# A helical minibinder against carbonyl reductase

The target is an NADPH-dependent carbonyl reductase from Obtectomera, a group of moths and butterflies. The sequence may represent one domain of the protein.

Target sequence: MSKKVAVVTGSNKGIGLSIVKGLCKRFDGVVYLTSRDEARGKAAVADLNKQGLHPEYHQLDVSDKESISKFRDHIQEKCGGIDILINNAGFAIANNIDFSYDFEENKKIIDINFKSILTIQELIFPLLRDNGRILNISSDCGHLSNIRNKYWADRLSSKNLTLKDILEFVDWFLEGCKNKSLKKEDIADGGTIAAYRVSKVALSAITILQQKELLKRNISVNSMHPGFVRTDMTKGNGFLSVDQASETPLYIVLDAPDSLKGAYIWYDGKAVDWYDCNGEYYFKISTYIEQLVSAVKKQNI

Starting binder, 78 residues: SEYVLKVMLLLIEAARAKKAGDARGSYDALKRAYDLAMKRGDDEMADLLTMAREAVASGERSMLDYAYERMIPALNRQ

Predicted starting complex, target first:
Amino acid sequence: MSKKVAVVTGSNKGIGLSIVKGLCKRFDGVVYLTSRDEARGKAAVADLNKQGLHPEYHQLDVSDKESISKFRDHIQEKCGGIDILINNAGFAIANNIDFSYDFEENKKIIDINFKSILTIQELIFPLLRDNGRILNISSDCGHLSNIRNKYWADRLSSKNLTLKDILEFVDWFLEGCKNKSLKKEDIADGGTIAAYRVSKVALSAITILQQKELLKRNISVNSMHPGFVRTDMTKGNGFLSVDQASETPLYIVLDAPDSLKGAYIWYDGKAVDWYDCNGEYYFKISTYIEQLVSAVKKQNI
Amino acid sequence: SEYVLKVMLLLIEAARAKKAGDARGSYDALKRAYDLAMKRGDDEMADLLTMAREAVASGERSMLDYAYERMIPALNRQ
Repeated sequence: MSKKVAVVTGSNKGIGLSIVKGLCKRFDGVVYLTSRDEARGKAAVADLNKQGLHPEYHQLDVSDKESISKFRDHIQEKCGGIDILINNAGFAIANNIDFSYDFEENKKIIDINFKSILTIQELIFPLLRDNGRILNISSDCGHLSNIRNKYWADRLSSKNLTLKDILEFVDWFLEGCKNKSLKKEDIADGGTIAAYRVSKVALSAITILQQKELLKRNISVNSMHPGFVRTDMTKGNGFLSVDQASETPLYIVLDAPDSLKGAYIWYDGKAVDWYDCNGEYYFKISTYIEQLVSAVKKQNI
Repeated sequence: SEYVLKVMLLLIEAARAKKAGDARGSYDALKRAYDLAMKRGDDEMADLLTMAREAVASGERSMLDYAYERMIPALNRQ
């Protein structure tokens, strides 16, 4: 029986590297560390080698169809298929917290975080073996409640969701940036990091469709919010260590029952109803205000 | 105490700004609360306020919820 294969995109640093580290310790098979930048990827492999861990390396830029094709050909020739695919590569949240119409920056975020997954689906998913597992790294910014435009929230919540719906949603956002018809109230939190929210909502939405397509092959496709991880990029801020951040991804791809399919999972391992915009996970800010106002009144000052 | 009241009022200000889509106003209120916590030597609150400020800057909702869920009881215990 051929060796099993696990692939993690964007895994030269951060949570992707932590997932590779955990896979090297626990997965009985070949683990691929991949990165856009070969030098940084090989440096990450060298660091893992010092710890006695030996992932394979291959260059992979998820924004570059030619790069994806070369990786596909490599895996097909060397391994024959993939058992675990973790789509972790993504564009970091922009530094600008204000709402922005910058079409080129917004398009770049959409292309990397969402459109790249469509190319991966076209070129890499055919290598997935039956009973395989796919995990798409999303965000709490990928929950449907991030979309405040009623027409699009309703359309994306349809049980008859199609790829066309998701593509038109993304096009609506990009066209709205170009012609300045997009309103900041169309997106949660006053439109902060709007392109990131749109890209991650689209990613979680496409996960639902990917699962439907792959169900008959018993391939699980899930998305997750990994939490806020303490890294050099966050300057040590976050509620999860790097090691803690890999626990839920590893559970999903190694330990979770086959019944876990098409789910949206948060860092604590709980499946969250992607459609429920009224749950405590999504609208707690008003609760905090009420609690604090009540506490201030009890001070009787 | 006066410290607890001031921090609670700043947390309300930050939450209302966040709800209104004023991320800068939210961040600034949390920074002022952080400065009070540092002056007081309230390390637990300073850490939680750092998380809250970063959550506002990044748009990370789960970290903001995490911080507020812990700050409110911590202030009530004082």

The site includes a largely hydrophobic helical face from Lys284 to Asn300, a polar patch around Asp140, and loops carrying Phe228 and Phe239. The binder meets it mainly with helices 1 and 4. Residues numbered up to 78 below are the binder's, and higher numbers are the target's.

All structures and binding changes described here are computed predictions, not measurements.

## The helical face and the edges of the site

The first variant carries M8F/T50K/G59L. The predicted result is weaker binding than the starting design. Binder Met8 originally lies against the target's Leu292, Ala295 and Val296, while Thr50 grazes Asn237 and Gly59 sits just within reach of Cys141, Ile193 and Arg197. All three replacements add bulk, so crowding is plausible, but the variant has no reliable modelled pose and no single mutation can be blamed.

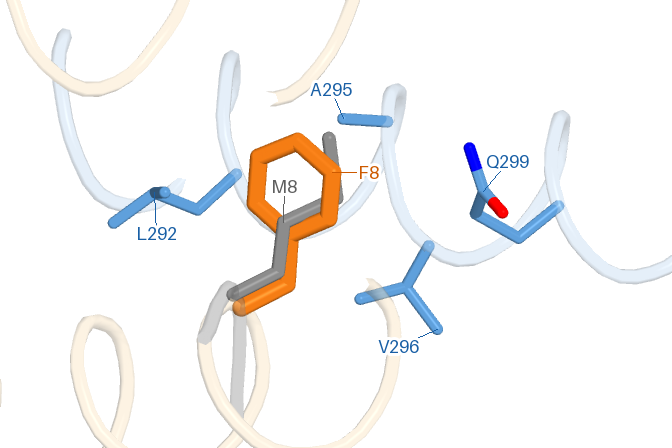
M8F beside target Leu292, Ala295, Val296 and Gln299, with the old side chain in gray, the new one in orange and target residues in blue. Dashes in these pictures mark polar contacts in a single prediction; the description keeps to bonds found in a majority of the models.

E69D leaves the binder's predicted hold about as it was. The shorter acid on helix 4 keeps the salt bridge to target Lys284, along with the hydrogen bond and packing against Tyr288. Some other contacts lapse, including the hydrogen bond from binder Asp65 to Tyr288, at no evident net cost. The starting design stays.

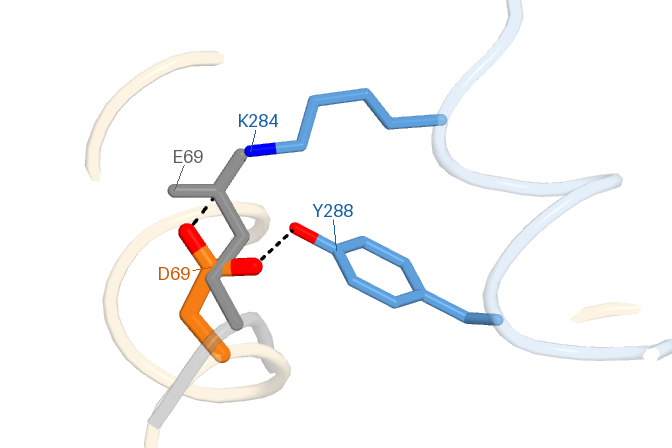
E69D with target Lys284 and Tyr288.

Consider A57P, in helix 3. Predicted affinity is essentially neither raised nor lowered. Alanine only brushes target Ile97, whereas the proline ring rests against it. This peripheral contact seems to add little, and the mutation is not kept.

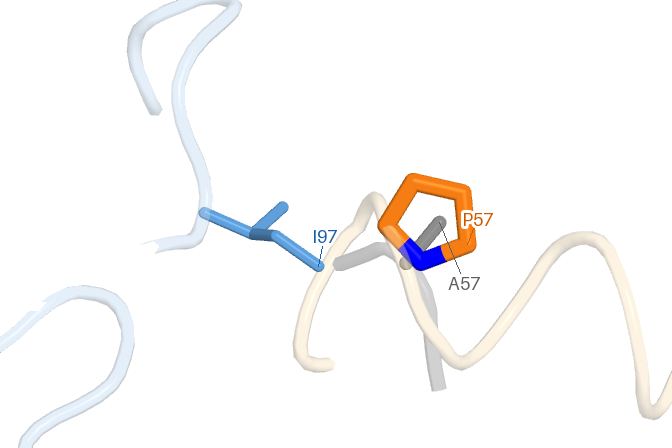
A57P next to target Ile97.

## Helix 4 and its neighbors

Grafting R61K/I72R/N76Q onto the starting design loosens its predicted grip. Binder Arg61 originally hydrogen-bonds to target Ser145 and the backbone of Tyr282, and through its own backbone to Asp140. Ile72 lies against Tyr288, Gln291 and Leu292, while Asn76 hardly reaches Ala295. Lysine offers fewer hydrogen-bonding options than arginine, and Arg72 brings charge to a mostly hydrophobic contact. Either could matter, though the variant's placement is too uncertain to tell.

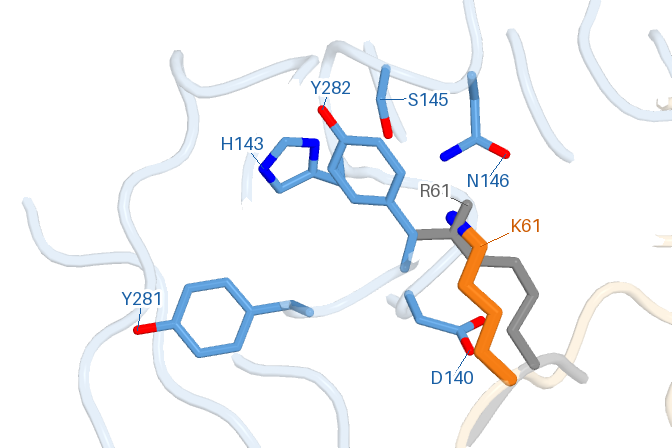
R61K with nearby target residues, including Asp140, Ser145 and Tyr282.

The next variant is E69K. Predicted binding is enhanced, making this the best design so far. The charge reversal gives up the salt bridge to target Lys284 and the hydrogen bond to Tyr288, which the lysine only skims. Elsewhere, binder Lys18 gains packing on Ile285 and Tyr68 on Phe283, although Arg61 comes near the like-charged Arg197. The salt bridge appears dispensable, and the gain may come from the binder settling differently against the helical face.

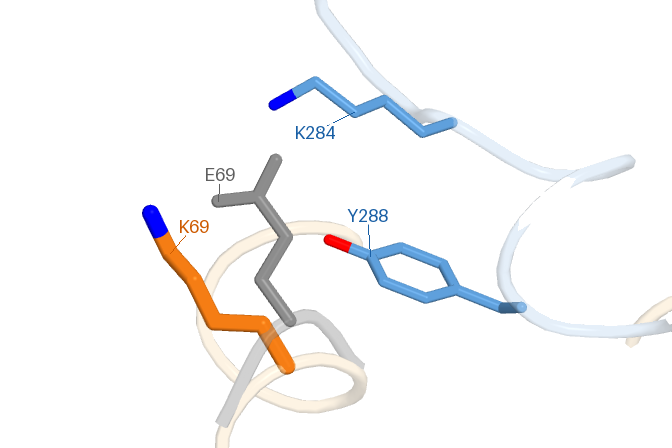
E69K with target Lys284 and Tyr288.

Y66I leaves the predicted hold far looser than in the best design so far. The tyrosine on helix 4 rests against target Phe239, and with isoleucine there the model finds no convincing arrangement of the complex. Isoleucine is shorter and branches close to the backbone, which may suit this helical position poorly. Hydrophobic character alone does not seem sufficient here.

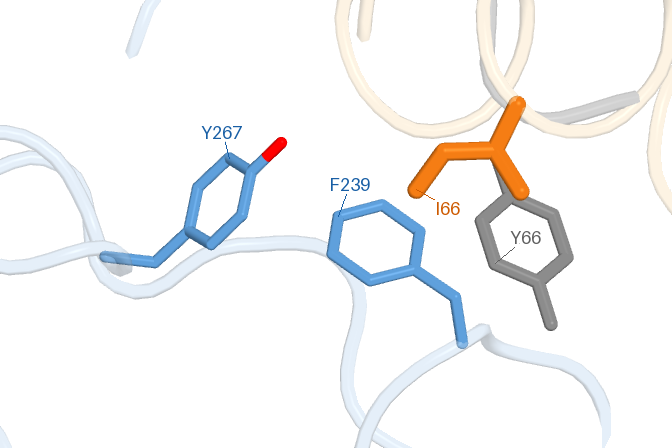
Y66I laid onto the earlier design's pose, near target Phe239 and Tyr267.

Consider K18Y, on helix 1. Predicted affinity stays about level with the best design so far. Lysine forms a salt bridge with target Asp189 and lies against Phe283 and Ile285. Tyrosine keeps that packing and meets Asp189 with a hydrogen bond and close contact instead. The exchange looks roughly even, and Lys18 remains.

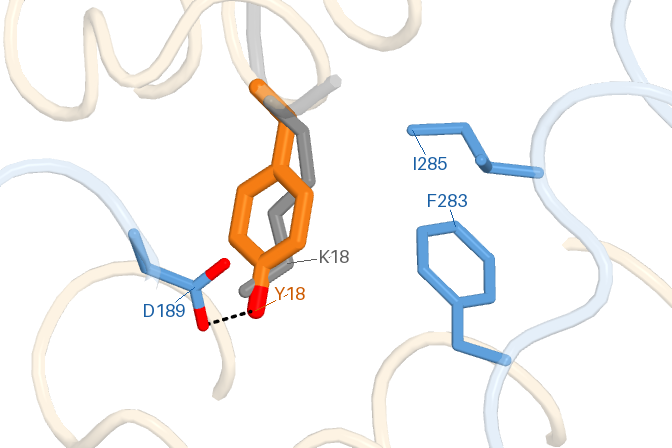
K18Y among target Asp189, Phe283 and Ile285.

Adding E60D/Y68L/K69Q to the best design so far greatly weakens its predicted grip. Before the change, binder Glu60 touches target Phe228 and sits near Asp140, Tyr68 spans Phe283, Tyr288 and Leu292, and Lys69 makes little contact. A shorter acid and the loss of a broad aromatic ring are both possible causes, but there is no dependable pose from which to judge.

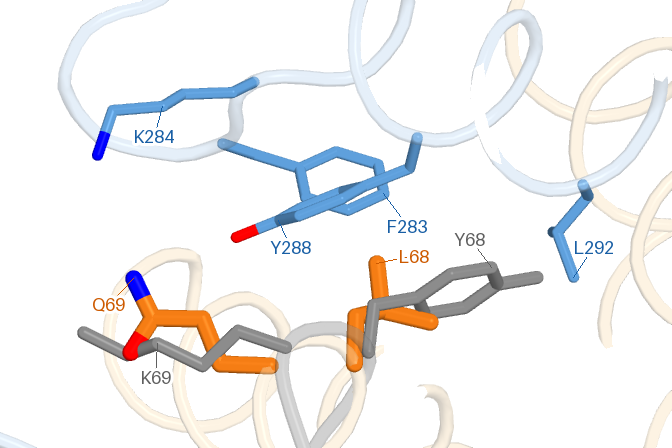
Y68L/K69Q laid onto the earlier design's pose, with target Phe283, Lys284, Tyr288 and Leu292.

## Helix 1 against the helical face

The binder is next changed by M8I alone. Predicted binding is impaired, and the variant cannot be placed with confidence. Methionine's flexible, unbranched chain may fit across target Leu292, Ala295 and Val296 in a way that a stiffer side chain cannot. That reading also fits the earlier Phe8 variant, although it carries other mutations.

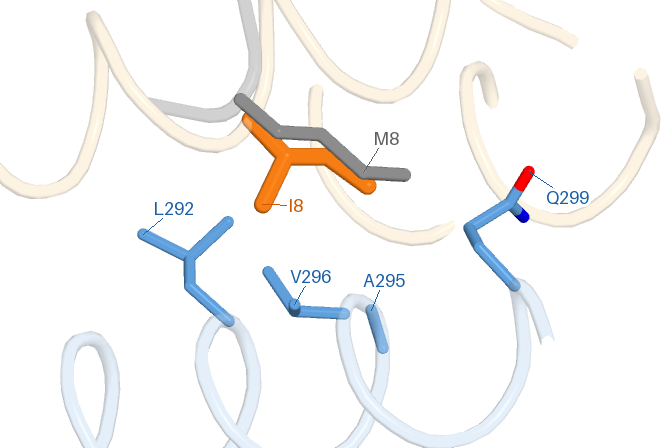
M8I beside target Leu292, Ala295, Val296 and Gln299.

A15M leaves the modelled hold much as it was. Methionine keeps alanine's contacts with target Ile285 and Ile289 and extends to Phe283. Binder Ser62 gains packing on His225, but Tyr68 loses Phe283, so the longer side chain may simply take over a neighbor's contact. The best design so far still carries only E69K.

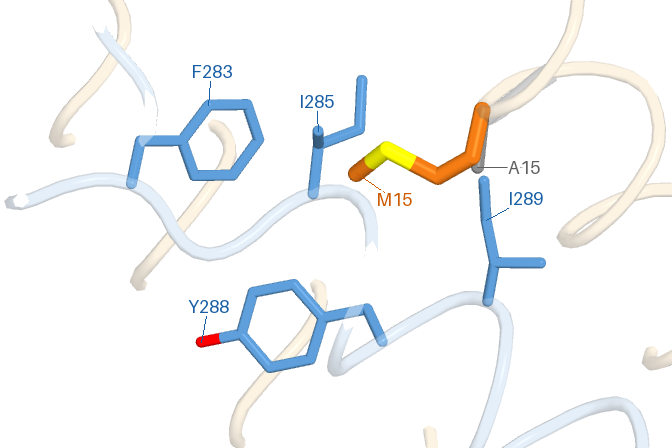
A15M with target Phe283, Ile285, Tyr288 and Ile289.

## The target's loops and polar patch

Consider K18Y/M63F/Y66E. Predicted affinity is raised by a large margin, and all three mutations enter the best design so far. Tyr18 lies against target Asp189 and Phe283, without the former salt bridge. Where Met63 touches Phe228 and Phe239, Phe63 settles against His225, Gly227 and Phe228. Glu66 keeps the tyrosine's contact with Phe239 and adds a hydrogen bond to Tyr267.

Helix 3 also joins in, with binder Leu48 meeting Phe239 and Met51 meeting Gly238 and Phe239, while Glu60 leaves Phe228. Since K18Y alone changes little, the mutations at 63 and 66 are the likelier source of the gain, but their shares cannot be separated.

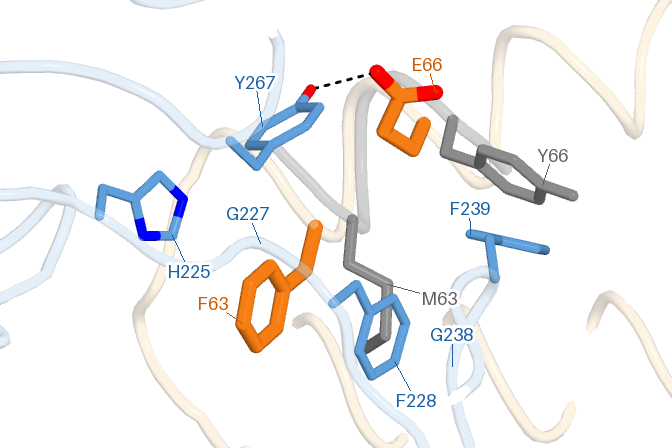
M63F/Y66E with target His225, Gly227, Phe228, Gly238, Phe239 and Tyr267.

Grafting R16N/K19M/E60S onto this design sharply loosens its predicted grip. Binder position 16 is marginal with either residue. Met19 still lies against target Ile285 but cannot make lysine's hydrogen bond to Ser286. Glu60, in the loop before helix 4, by now hydrogen-bonds to Ser139 and packs against Asp140 and Cys141, and serine replaces all this with a hydrogen bond to Asp140. Binder Asp65 also loses its contact with Phe283 and its bond to the Lys284 backbone. These losses may outweigh any relief from removing an acid beside Asp140.

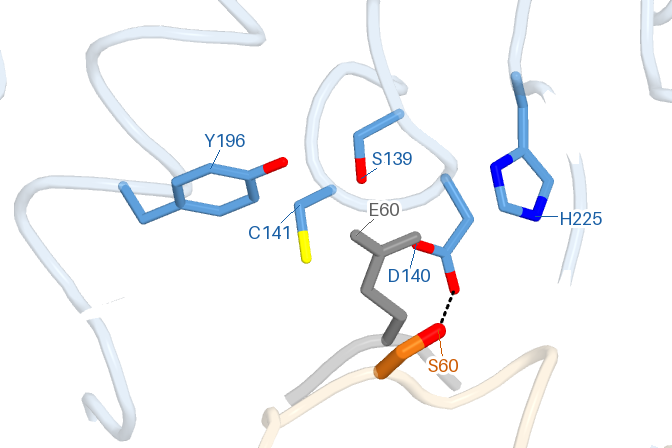
E60S near target Ser139, Asp140 and Cys141.

The following variant carries A15Y/E60P/E66D. Predicted binding is severely impaired. Tyr15 touches the same target residues as alanine, Ile285 and Ile289. Pro60 retains Cys141 but loses the hydrogen bond to Ser139, and Asp66 retains Phe239 but loses the one to Tyr267. The bond from binder Lys19 to Ser286 disappears too. Lost polar anchoring is a reasonable explanation, though it cannot be pinned on one mutation.

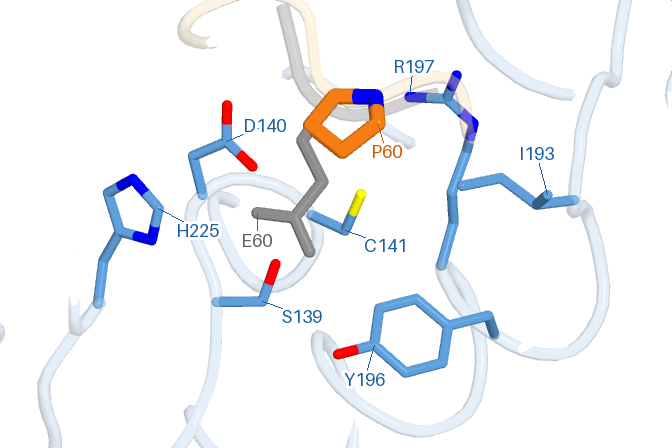
E60P near target Ser139, Asp140, Cys141 and Arg197.

M51F leaves the predicted hold much looser than in the best design so far. Methionine on helix 3 covers target Gly238 and Phe239, whereas phenylalanine touches only Phe239. Binder Leu48 and Ala67 both lose Phe239, and Glu60 loses Cys141. The rigid ring probably disturbs the close fit of several residues around this loop.

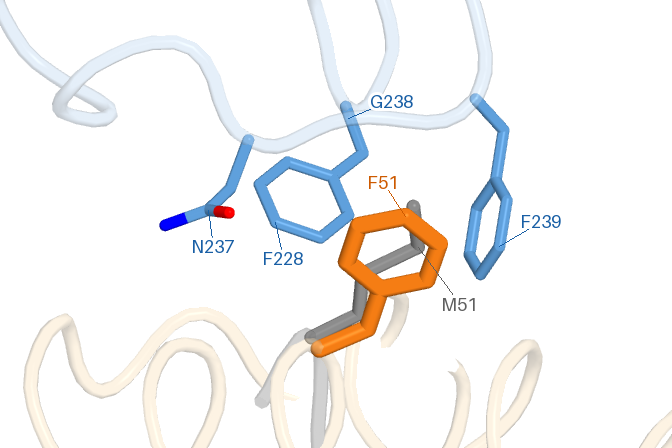
M51F with target Phe228, Asn237, Gly238 and Phe239.

## The start of helix 1 and the center of the interface

Consider L5Q. Predicted affinity is raised, and this variant becomes the best design so far. Leucine's contact with target Val296 gives way to a hydrogen bond from glutamine to Asn300, and binder Ala55 gains packing on Phe228. The target's helical face turns polar at this end, which may explain why an amide suits it.

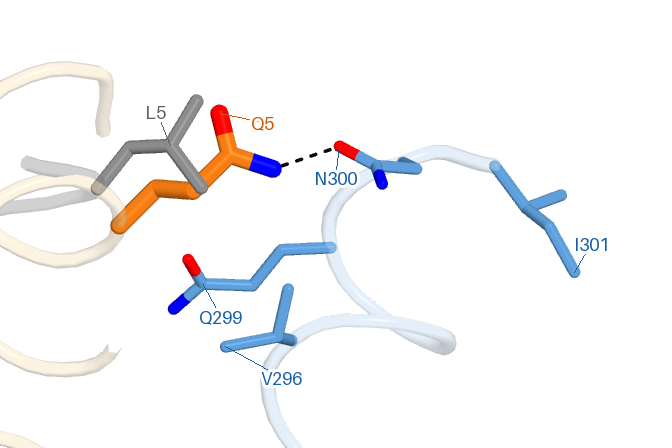
L5Q with target Val296, Gln299, Asn300 and Ile301.

Introducing E60D on its own greatly loosens the predicted grip. Aspartate stays close to the like-charged target Asp140 but loses glutamate's hydrogen bond to Ser139 and its packing on Asp140 and Cys141. Binder Glu54, Ala55 and Asp65 also lose contacts, and new packing by Tyr18 and Phe63 does not compensate. Glutamate's extra methylene apparently provides the reach that makes an acid worthwhile here. This fits the serine and proline variants, which also lack the bond to Ser139.

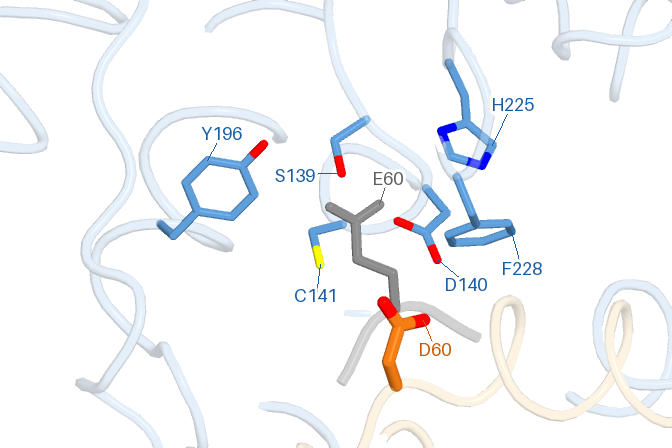
E60D with target Ser139, Asp140, Cys141 and Phe228.

The binder is then changed by F63M/E66V/K69E. A large drop in binding is predicted. Met63 shifts from target Gly227 toward Gly238 and Phe239 while keeping Phe228. Val66 touches Phe239 but loses Tyr267 entirely, and Glu69 lies against Tyr288 without regaining its salt bridge. Binder Leu48 and Met51 lose part of their hold on the target loop. The result is consistent with the earlier gains at these positions, but does not show which matters most.

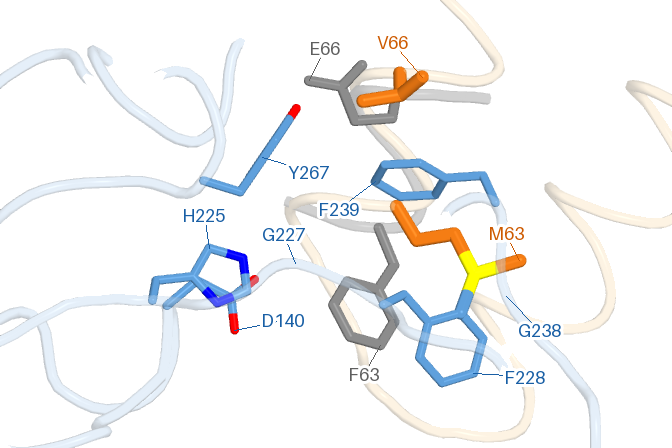
F63M/E66V with nearby target residues, including Gly227, Phe228, Phe239 and Tyr267.

## What this target wants from a binder

The best design overall carries L5Q/K18Y/M63F/Y66E/E69K. It is predicted to bind far better than the starting design, with a confidently modelled interface.

Final binder: SEYVQKVMLLLIEAARAYKAGDARGSYDALKRAYDLAMKRGDDEMADLLTMAREAVASGERSFLDEAYKRMIPALNRQ

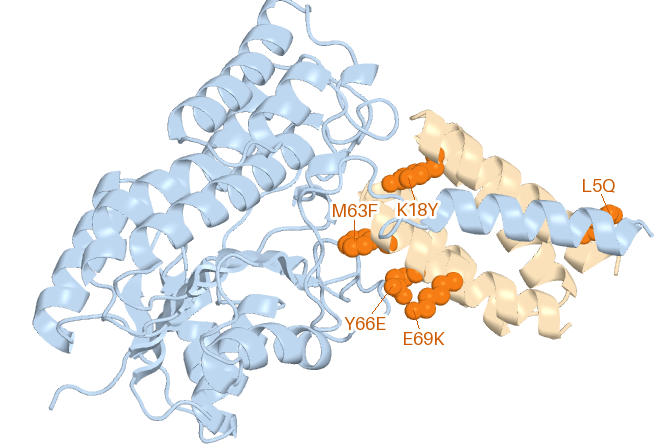
The final complex, with the target in pale blue, the binder in pale orange and side chains that differ from the start as orange spheres.

Along the target's helical face, the predictions favor a nonpolar surface formed by binder Met8, Leu11, Ile12, Tyr68 and Ile72, with Gln5 and Lys19 making hydrogen bonds to Asn300 and Ser286 at either end. Of these, only positions 5 and 8 are tested singly. Lysine is preferred to glutamate at 69, despite the salt bridge it gives up. Positions 15, 18 and 57 tolerate some change with little predicted effect.

At the polar patch, the predictions favor a full-length glutamate at 60 reaching target Ser139, with Arg61 and Ser62 hydrogen-bonding around Asp140. At the loops, they favor flexible Met51 against Gly238 and Phe239, and the pairing of aromatic Phe63 on Gly227 and Phe228 with Glu66 reaching Tyr267.

The changes to avoid, on these predictions, are shortening residue 60, placing a short or β-branched side chain at 66, and replacing Met8 or Met51 with something stiffer. Side-chain reach and shape appear to count for more here than added hydrophobic bulk or charge pairing.